The target is a YbaK/proline--tRNA ligase associated domain protein from Clostridia, possibly just one domain of it. The site is mostly loops, with contributions from nearby strands and helices.

Target sequence: MEKIYTTEPTEIEQKVYDILDELGVDYGVVEHEPLYTAEDLNKIKEQAPGLHAKNLFLRNAKGNKYYLIVAEDSKPVNLKEVKKLIGSTNLSFASEDRLMKVLKLVPGSVNPFSLVNDEEKVVELYIEKELLSGELLNFHPNVNYKTVTISLDGLKKYLDHIGVTLNEIEL

Starting minibinder, 63 residues: MTKKEANELHERLIAEMTEKIKNSAGREDGQRIWTEYVEKLLEVDKLQPDADFDYFMQKLQKQ

The predicted pose of the binder on its target:
Amino acid sequence: MEKIYTTEPTEIEQKVYDILDELGVDYGVVEHEPLYTAEDLNKIKEQAPGLHAKNLFLRNAKGNKYYLIVAEDSKPVNLKEVKKLIGSTNLSFASEDRLMKVLKLVPGSVNPFSLVNDEEKVVELYIEKELLSGELLNFHPNVNYKTVTISLDGLKKYLDHIGVTLNEIEL
Amino acid sequence: MTKKEANELHERLIAEMTEKIKNSAGREDGQRIWTEYVEKLLEVDKLQPDADFDYFMQKLQKQ
């Protein structure tokens, strides 16, 4: 797939590409205006074909366990239903401070590739079953002005390499 | 504040953030504005936790 960008990768961004390249995974990259809202995503869907996701970085009530919920971008997610399905206490969005501390991300760039930065393995990954039927998936590579297009198999290879279990969730 | 008033404020804050980001000086400035408005949404949620904060927060997470 094509890699079309002009802004030099950041160190955290380059780490994602280095892993994908090492694994021999095919992926595309496009650069675009920073995306801040779900509506902004519609601006880039022609450049990045395949399924697009929303990535919710959540914490339990105590704040000692975190969850990355990856769902189809147009589908509203009910956190009370997620709580039941994953067997957690009350869920809330993790703070920006926790996002930076755990995943080394600024807000608006949450993505499954960033789990490479979860050194303490405190984040559990759940991917909606509907996304797992897609041929191509799209995620930010730790910045909100680029999008990586990757196959499900390619994503699974990346996750296996970094020691992250992919859990299915039916939302 | 009522649930209805809180949801109206959530919606206003997102619209206000969007306009400020449109006029921002670049990626770093846009990120600062986004962060500021997430904090404002959190404050509204604290005042009326029965409103639809989770729905509005998902509008900010394209992600």

All the structures and binding changes here come from computation, with nothing measured at the bench. Each candidate makes one substitution in the parent sequence, meaning the best design so far.

## Candidate 1: W34I

W34I is predicted to weaken binding to the target. It replaces a broad aromatic ring in binder helix 2 with a smaller, branched side chain. Neither version has a reliable pose, so contacts can't explain the loss. W34 stays.

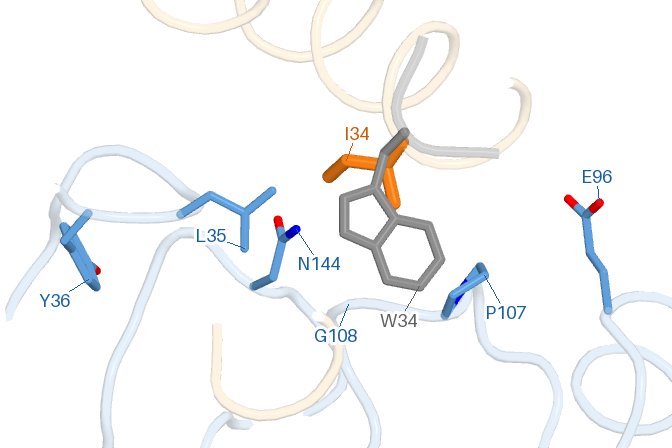
W34I near target Y36, P107 and G108, with the old side chain gray, the new one orange and target residues blue. The close-ups each come from a single predicted structure, whose polar contacts are dashed; the discussion ignores those that don't recur across predictions.

## Candidate 2: Q58D

At a quick look, Q58D seems to hurt predicted binding. This helix 3 side chain becomes shorter and negatively charged, but placement on the target is again too uncertain to interpret. The parent keeps Q58.

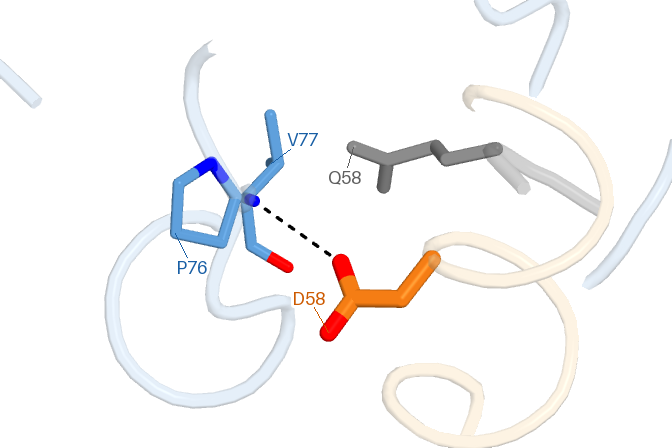
Q58D near target P76 and V77, with the old binder laid onto the new pose.

## Candidate 3: E39R

Judged against the parent sequence, the E39R variant's modelled hold on the target is firmer. A credible pose now appears, with R39 in binder helix 2 forming a salt bridge to target E96. The original glutamate would plausibly repel that acid, which would explain why reversing the charge helps. E39R is carried forward.

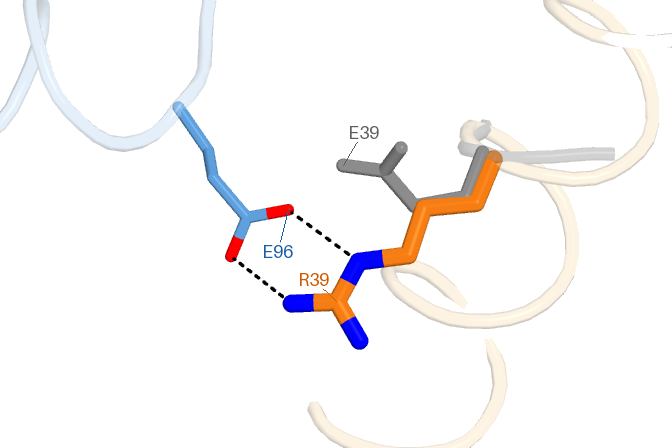
E39R beside target E96.

## Candidate 4: Q31N

If Q31N is applied, binding is expected to stay about flat. In helix 2, Q31 rests against target V106 and hydrogen-bonds to the P107 backbone. The shorter asparagine bonds to target Y36 and N144 instead, while binder W34 picks up contact with target G108. It looks like an even trade, and Q31 stays.

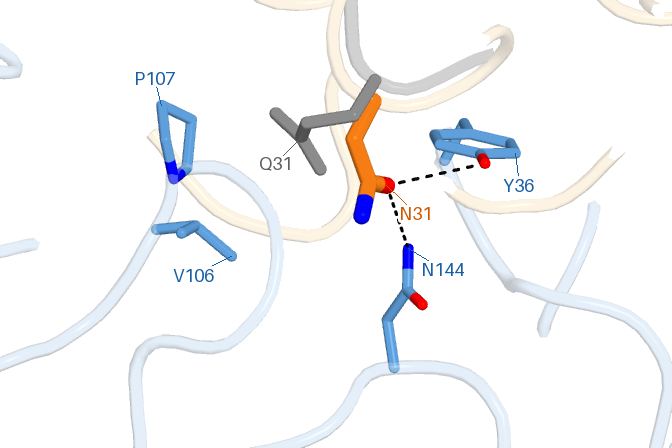
Q31N among target Y36, V106, P107 and N144.

## Candidate 5: K62E

K62E leaves predicted binding essentially unchanged. K62, in the binder's C-terminal loop, lies against target T37; glutamate keeps that contact and also reaches L35, A38 and L41. The broader contact brings no clear benefit, so the parent sequence stands.

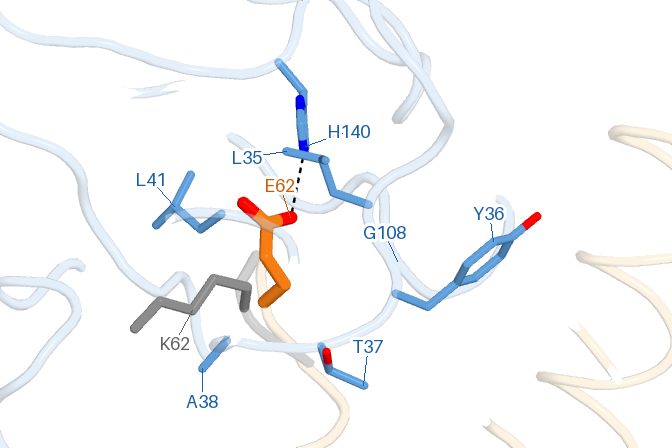
K62E with target L35, T37, A38 and L41.

## Candidate 6: R27L

R27L looks binding-neutral in the prediction. The helix 2 arginine forms a salt bridge with target E31 and leans on P34 and Y145. Leucine keeps only the packing, and binder Q31 loses its contacts with target V106 and P107. Perhaps nonpolar contact here makes up for those losses. R27 is retained.

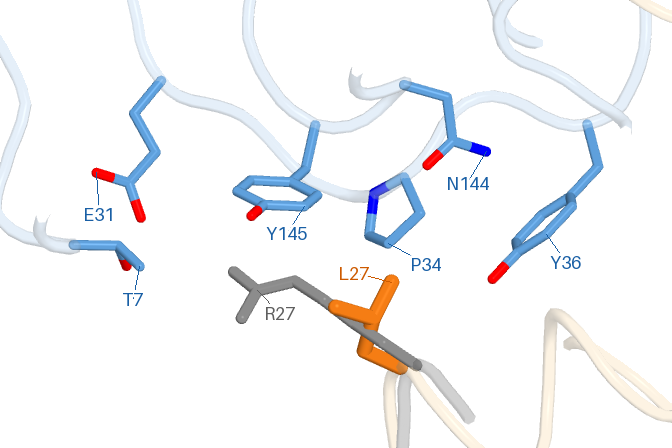
R27L beside target E31, P34 and Y145.

## Candidate 7: D54L

Compared with the parent sequence, D54L has a looser predicted hold. D54 in binder helix 3 sits against target L79 and F93, so leucine might seem a natural match, yet the variant has no dependable pose. The contacts don't say why, though the position may need a polar group facing solvent. D54 stays.

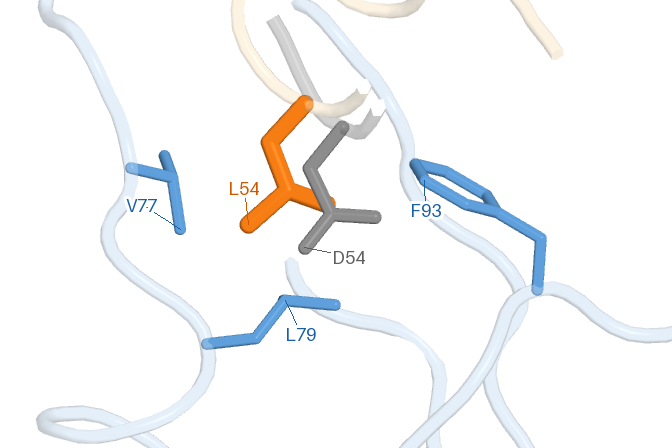
D54L near target V77, L79 and F93.

## Candidate 8: I21D

Put I21D into the binder and computed binding goes down. I21 in helix 1 nestles against target Y36, whereas with aspartate the binder can't be placed reliably. A charge is probably a poor replacement for hydrocarbon against that ring, so I21 is kept.

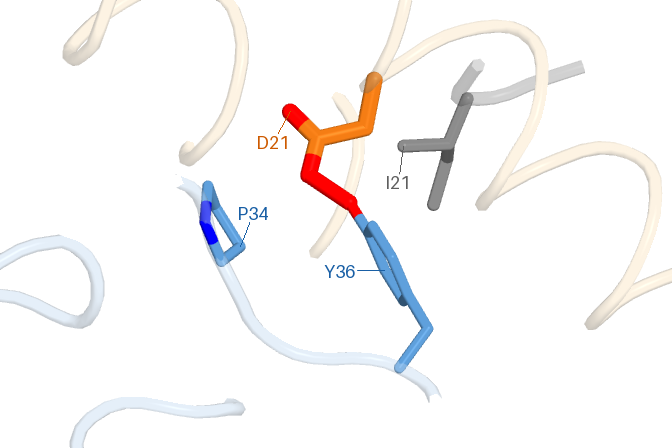
I21D near target P34 and Y36.

## Candidate 9: F53W

F53W weakens modelled binding. F53 in helix 3 only grazes target F93, and the larger tryptophan leaves the pose uncertain. The extra bulk may crowd the interface or the binder's own helices. The parent keeps F53.

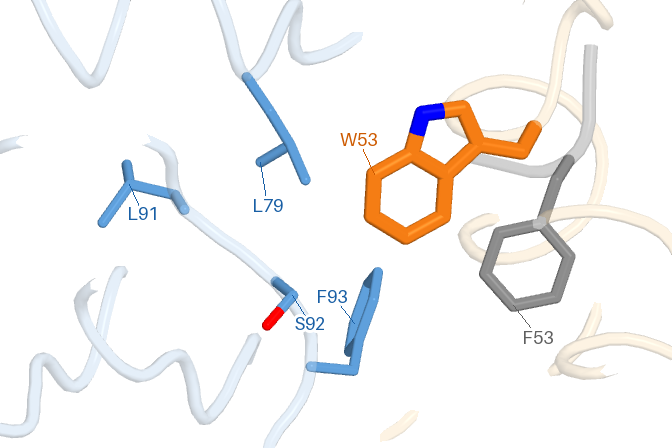
F53W with target L79, L91, S92 and F93.

## Candidate 10: K62G

The short version on K62G: it seems to help predicted binding a great deal. The lysine's contact with target T37 gives way to light glycine contacts with N55, G108 and V110, and binder Q63 leaves target H140. With no side chain and more backbone freedom, glycine probably lets the tail settle where lysine can't fit. K62G joins the parent sequence.

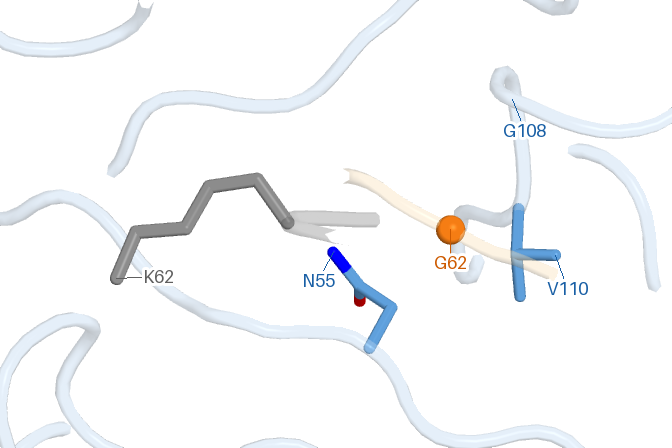
K62G near target N55, G108 and V110, with the old binder laid onto the new pose.

## Candidate 11: Q63V

Against the updated parent, the Q63V variant's computed grip is firmer. Both versions of the binder's last residue touch target F93, but valine adds backbone-to-backbone hydrogen bonds with the target strand at N55 and F57. Valine favors extended conformations, which may help the tail line up along that strand. Q63V is carried forward.

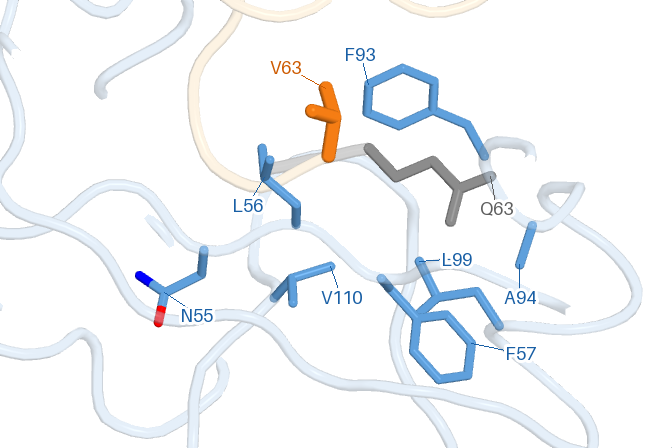
Q63V beside target N55, F57 and F93.

## Candidate 12: G62P

With G62P, binding is expected to drop sharply. In the parent, G62 makes a backbone hydrogen bond with target G108. Proline contacts target L56 instead, and binder V63 loses its bonds to target N55 and F57. Proline has no backbone NH and restricts the chain's geometry, so it likely pulls the tail out of alignment. G62 stays.

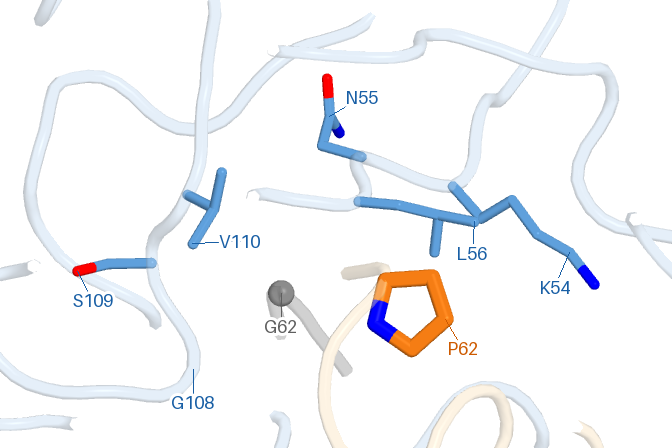
G62P among target N55, L56, G108 and V110.

## Candidate 13: Q58N

Q58N greatly weakens predicted binding. Q58 in helix 3 hydrogen-bonds to target K54 and the V77 backbone while lying against L56 and V77. Asparagine still bonds to K54 and V77, but trades L56 for P76. Contact with target F93 also passes from binder D54 to F53. The shorter side chain may force the helix to shift, although these modest changes don't fully explain so large a loss. Q58 is retained.

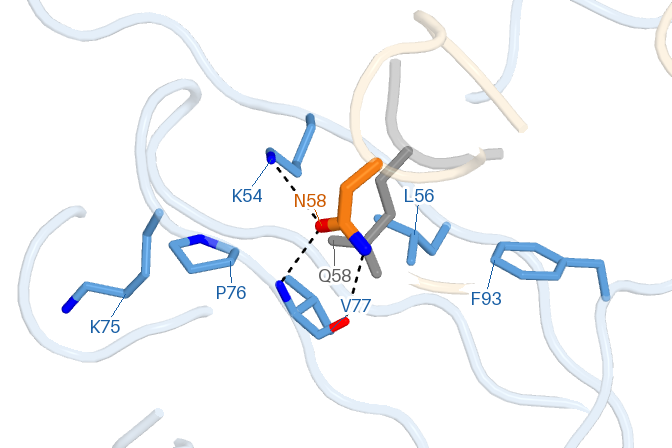
Q58N with target K54, L56, P76 and V77.

## Candidate 14: W34F

On a quick read, W34F seems to help modelled binding. Phenylalanine preserves helix 2's packing against target Y36, P107 and G108, giving up tryptophan's hydrogen bond to the Y36 backbone. Binder Q31 gains a backbone hydrogen bond to target Y36 and contact with V106, and binder R39 adds packing against target E96. Binder V63 does lose its bond to target N55, but the smaller ring may seat helix 2 better overall. W34F enters the parent sequence.

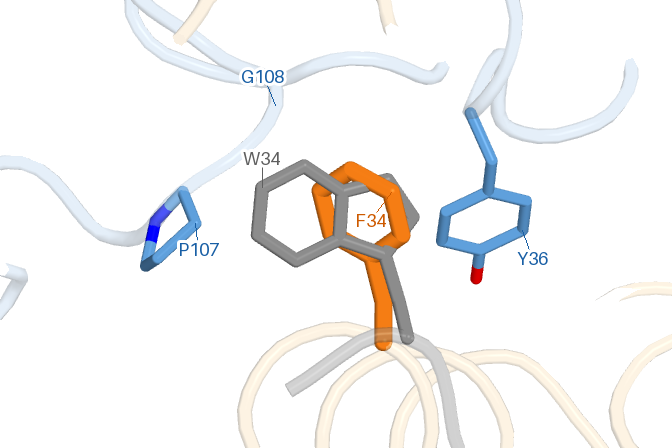
W34F against target Y36, P107 and G108.

## Candidate 15: D54E

Next to the parent sequence, the D54E variant's predicted hold is neither clearly firmer nor looser. The longer acid in helix 3 keeps contact with target L79 but loses F93, and binder R39 loses its packing against target E96. Those contacts appear dispensable here. D54 stays.

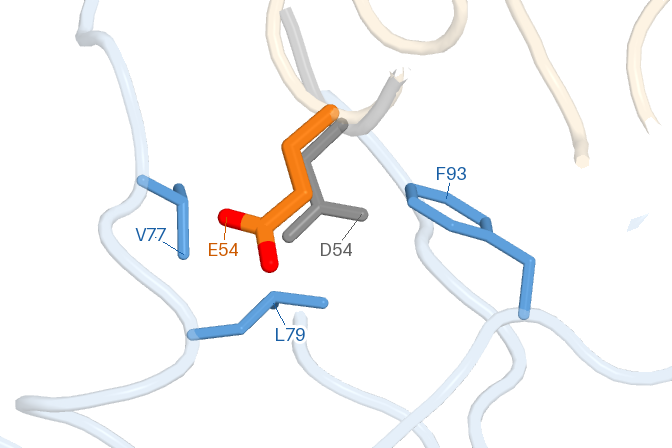
D54E near target V77, L79 and F93.

## Candidate 16: D54S

If D54S goes in, computed binding stays roughly level. Serine also touches target L79 without reaching F93. Since aspartate, glutamate and serine are all tolerated, while leucine fares worse in an earlier parent, polarity may matter more than charge or length at this position. The parent is unchanged.

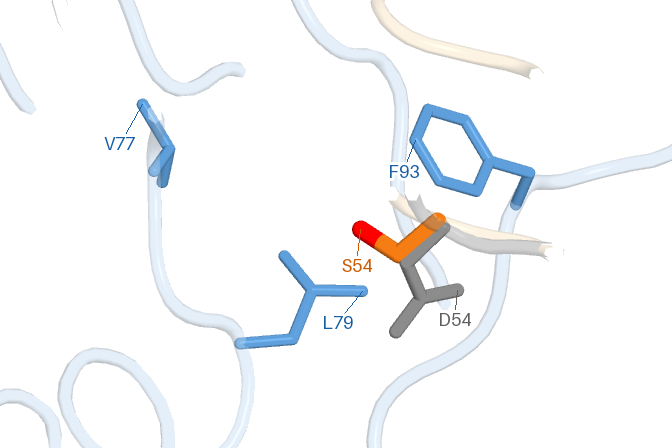
D54S near target V77, L79 and F93.

## The best design and what the target wants

The best design carries W34F, E39R, K62G and Q63V. It is predicted to bind far better than the start, with a confidently modelled interface.

Final sequence: MTKKEANELHERLIAEMTEKIKNSAGREDGQRIFTEYVRKLLEVDKLQPDADFDYFMQKLQGV

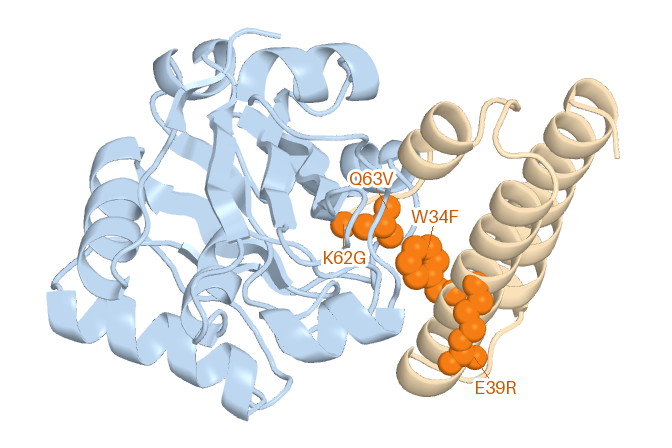
The whole final complex, with the target pale blue, the binder pale orange and side chains that differ from the start as orange spheres.

The predictions favor a tail that binds through its backbone. Glycine at binder position 62 hydrogen-bonds to the target's G108, S109 and V110 loop in the final model, while valine at 63 pairs with the target F57 backbone and rests on F93. Beside them, binder Q61 bonds to target L35, Y36, G108 and H140, though no candidate tests it.

On the helices, they favor a hydrophobic residue at 21 against target Y36, phenylalanine at 34 against target Y36, P107 and G108, and arginine at 39 opposite target E96. Position 58 does best with glutamine's full reach toward target K54, L56 and V77. Binder positions 27 and 31 tolerate the alternatives tried, and 54 accepts several polar side chains.

The binder substitutions to avoid, by these predictions, are above all proline at 62 and asparagine at 58, along with a return to a long, charged side chain at 62. Acids at 21, 39 or 58, isoleucine at 34, tryptophan at 53 and leucine at 54 are also disfavored.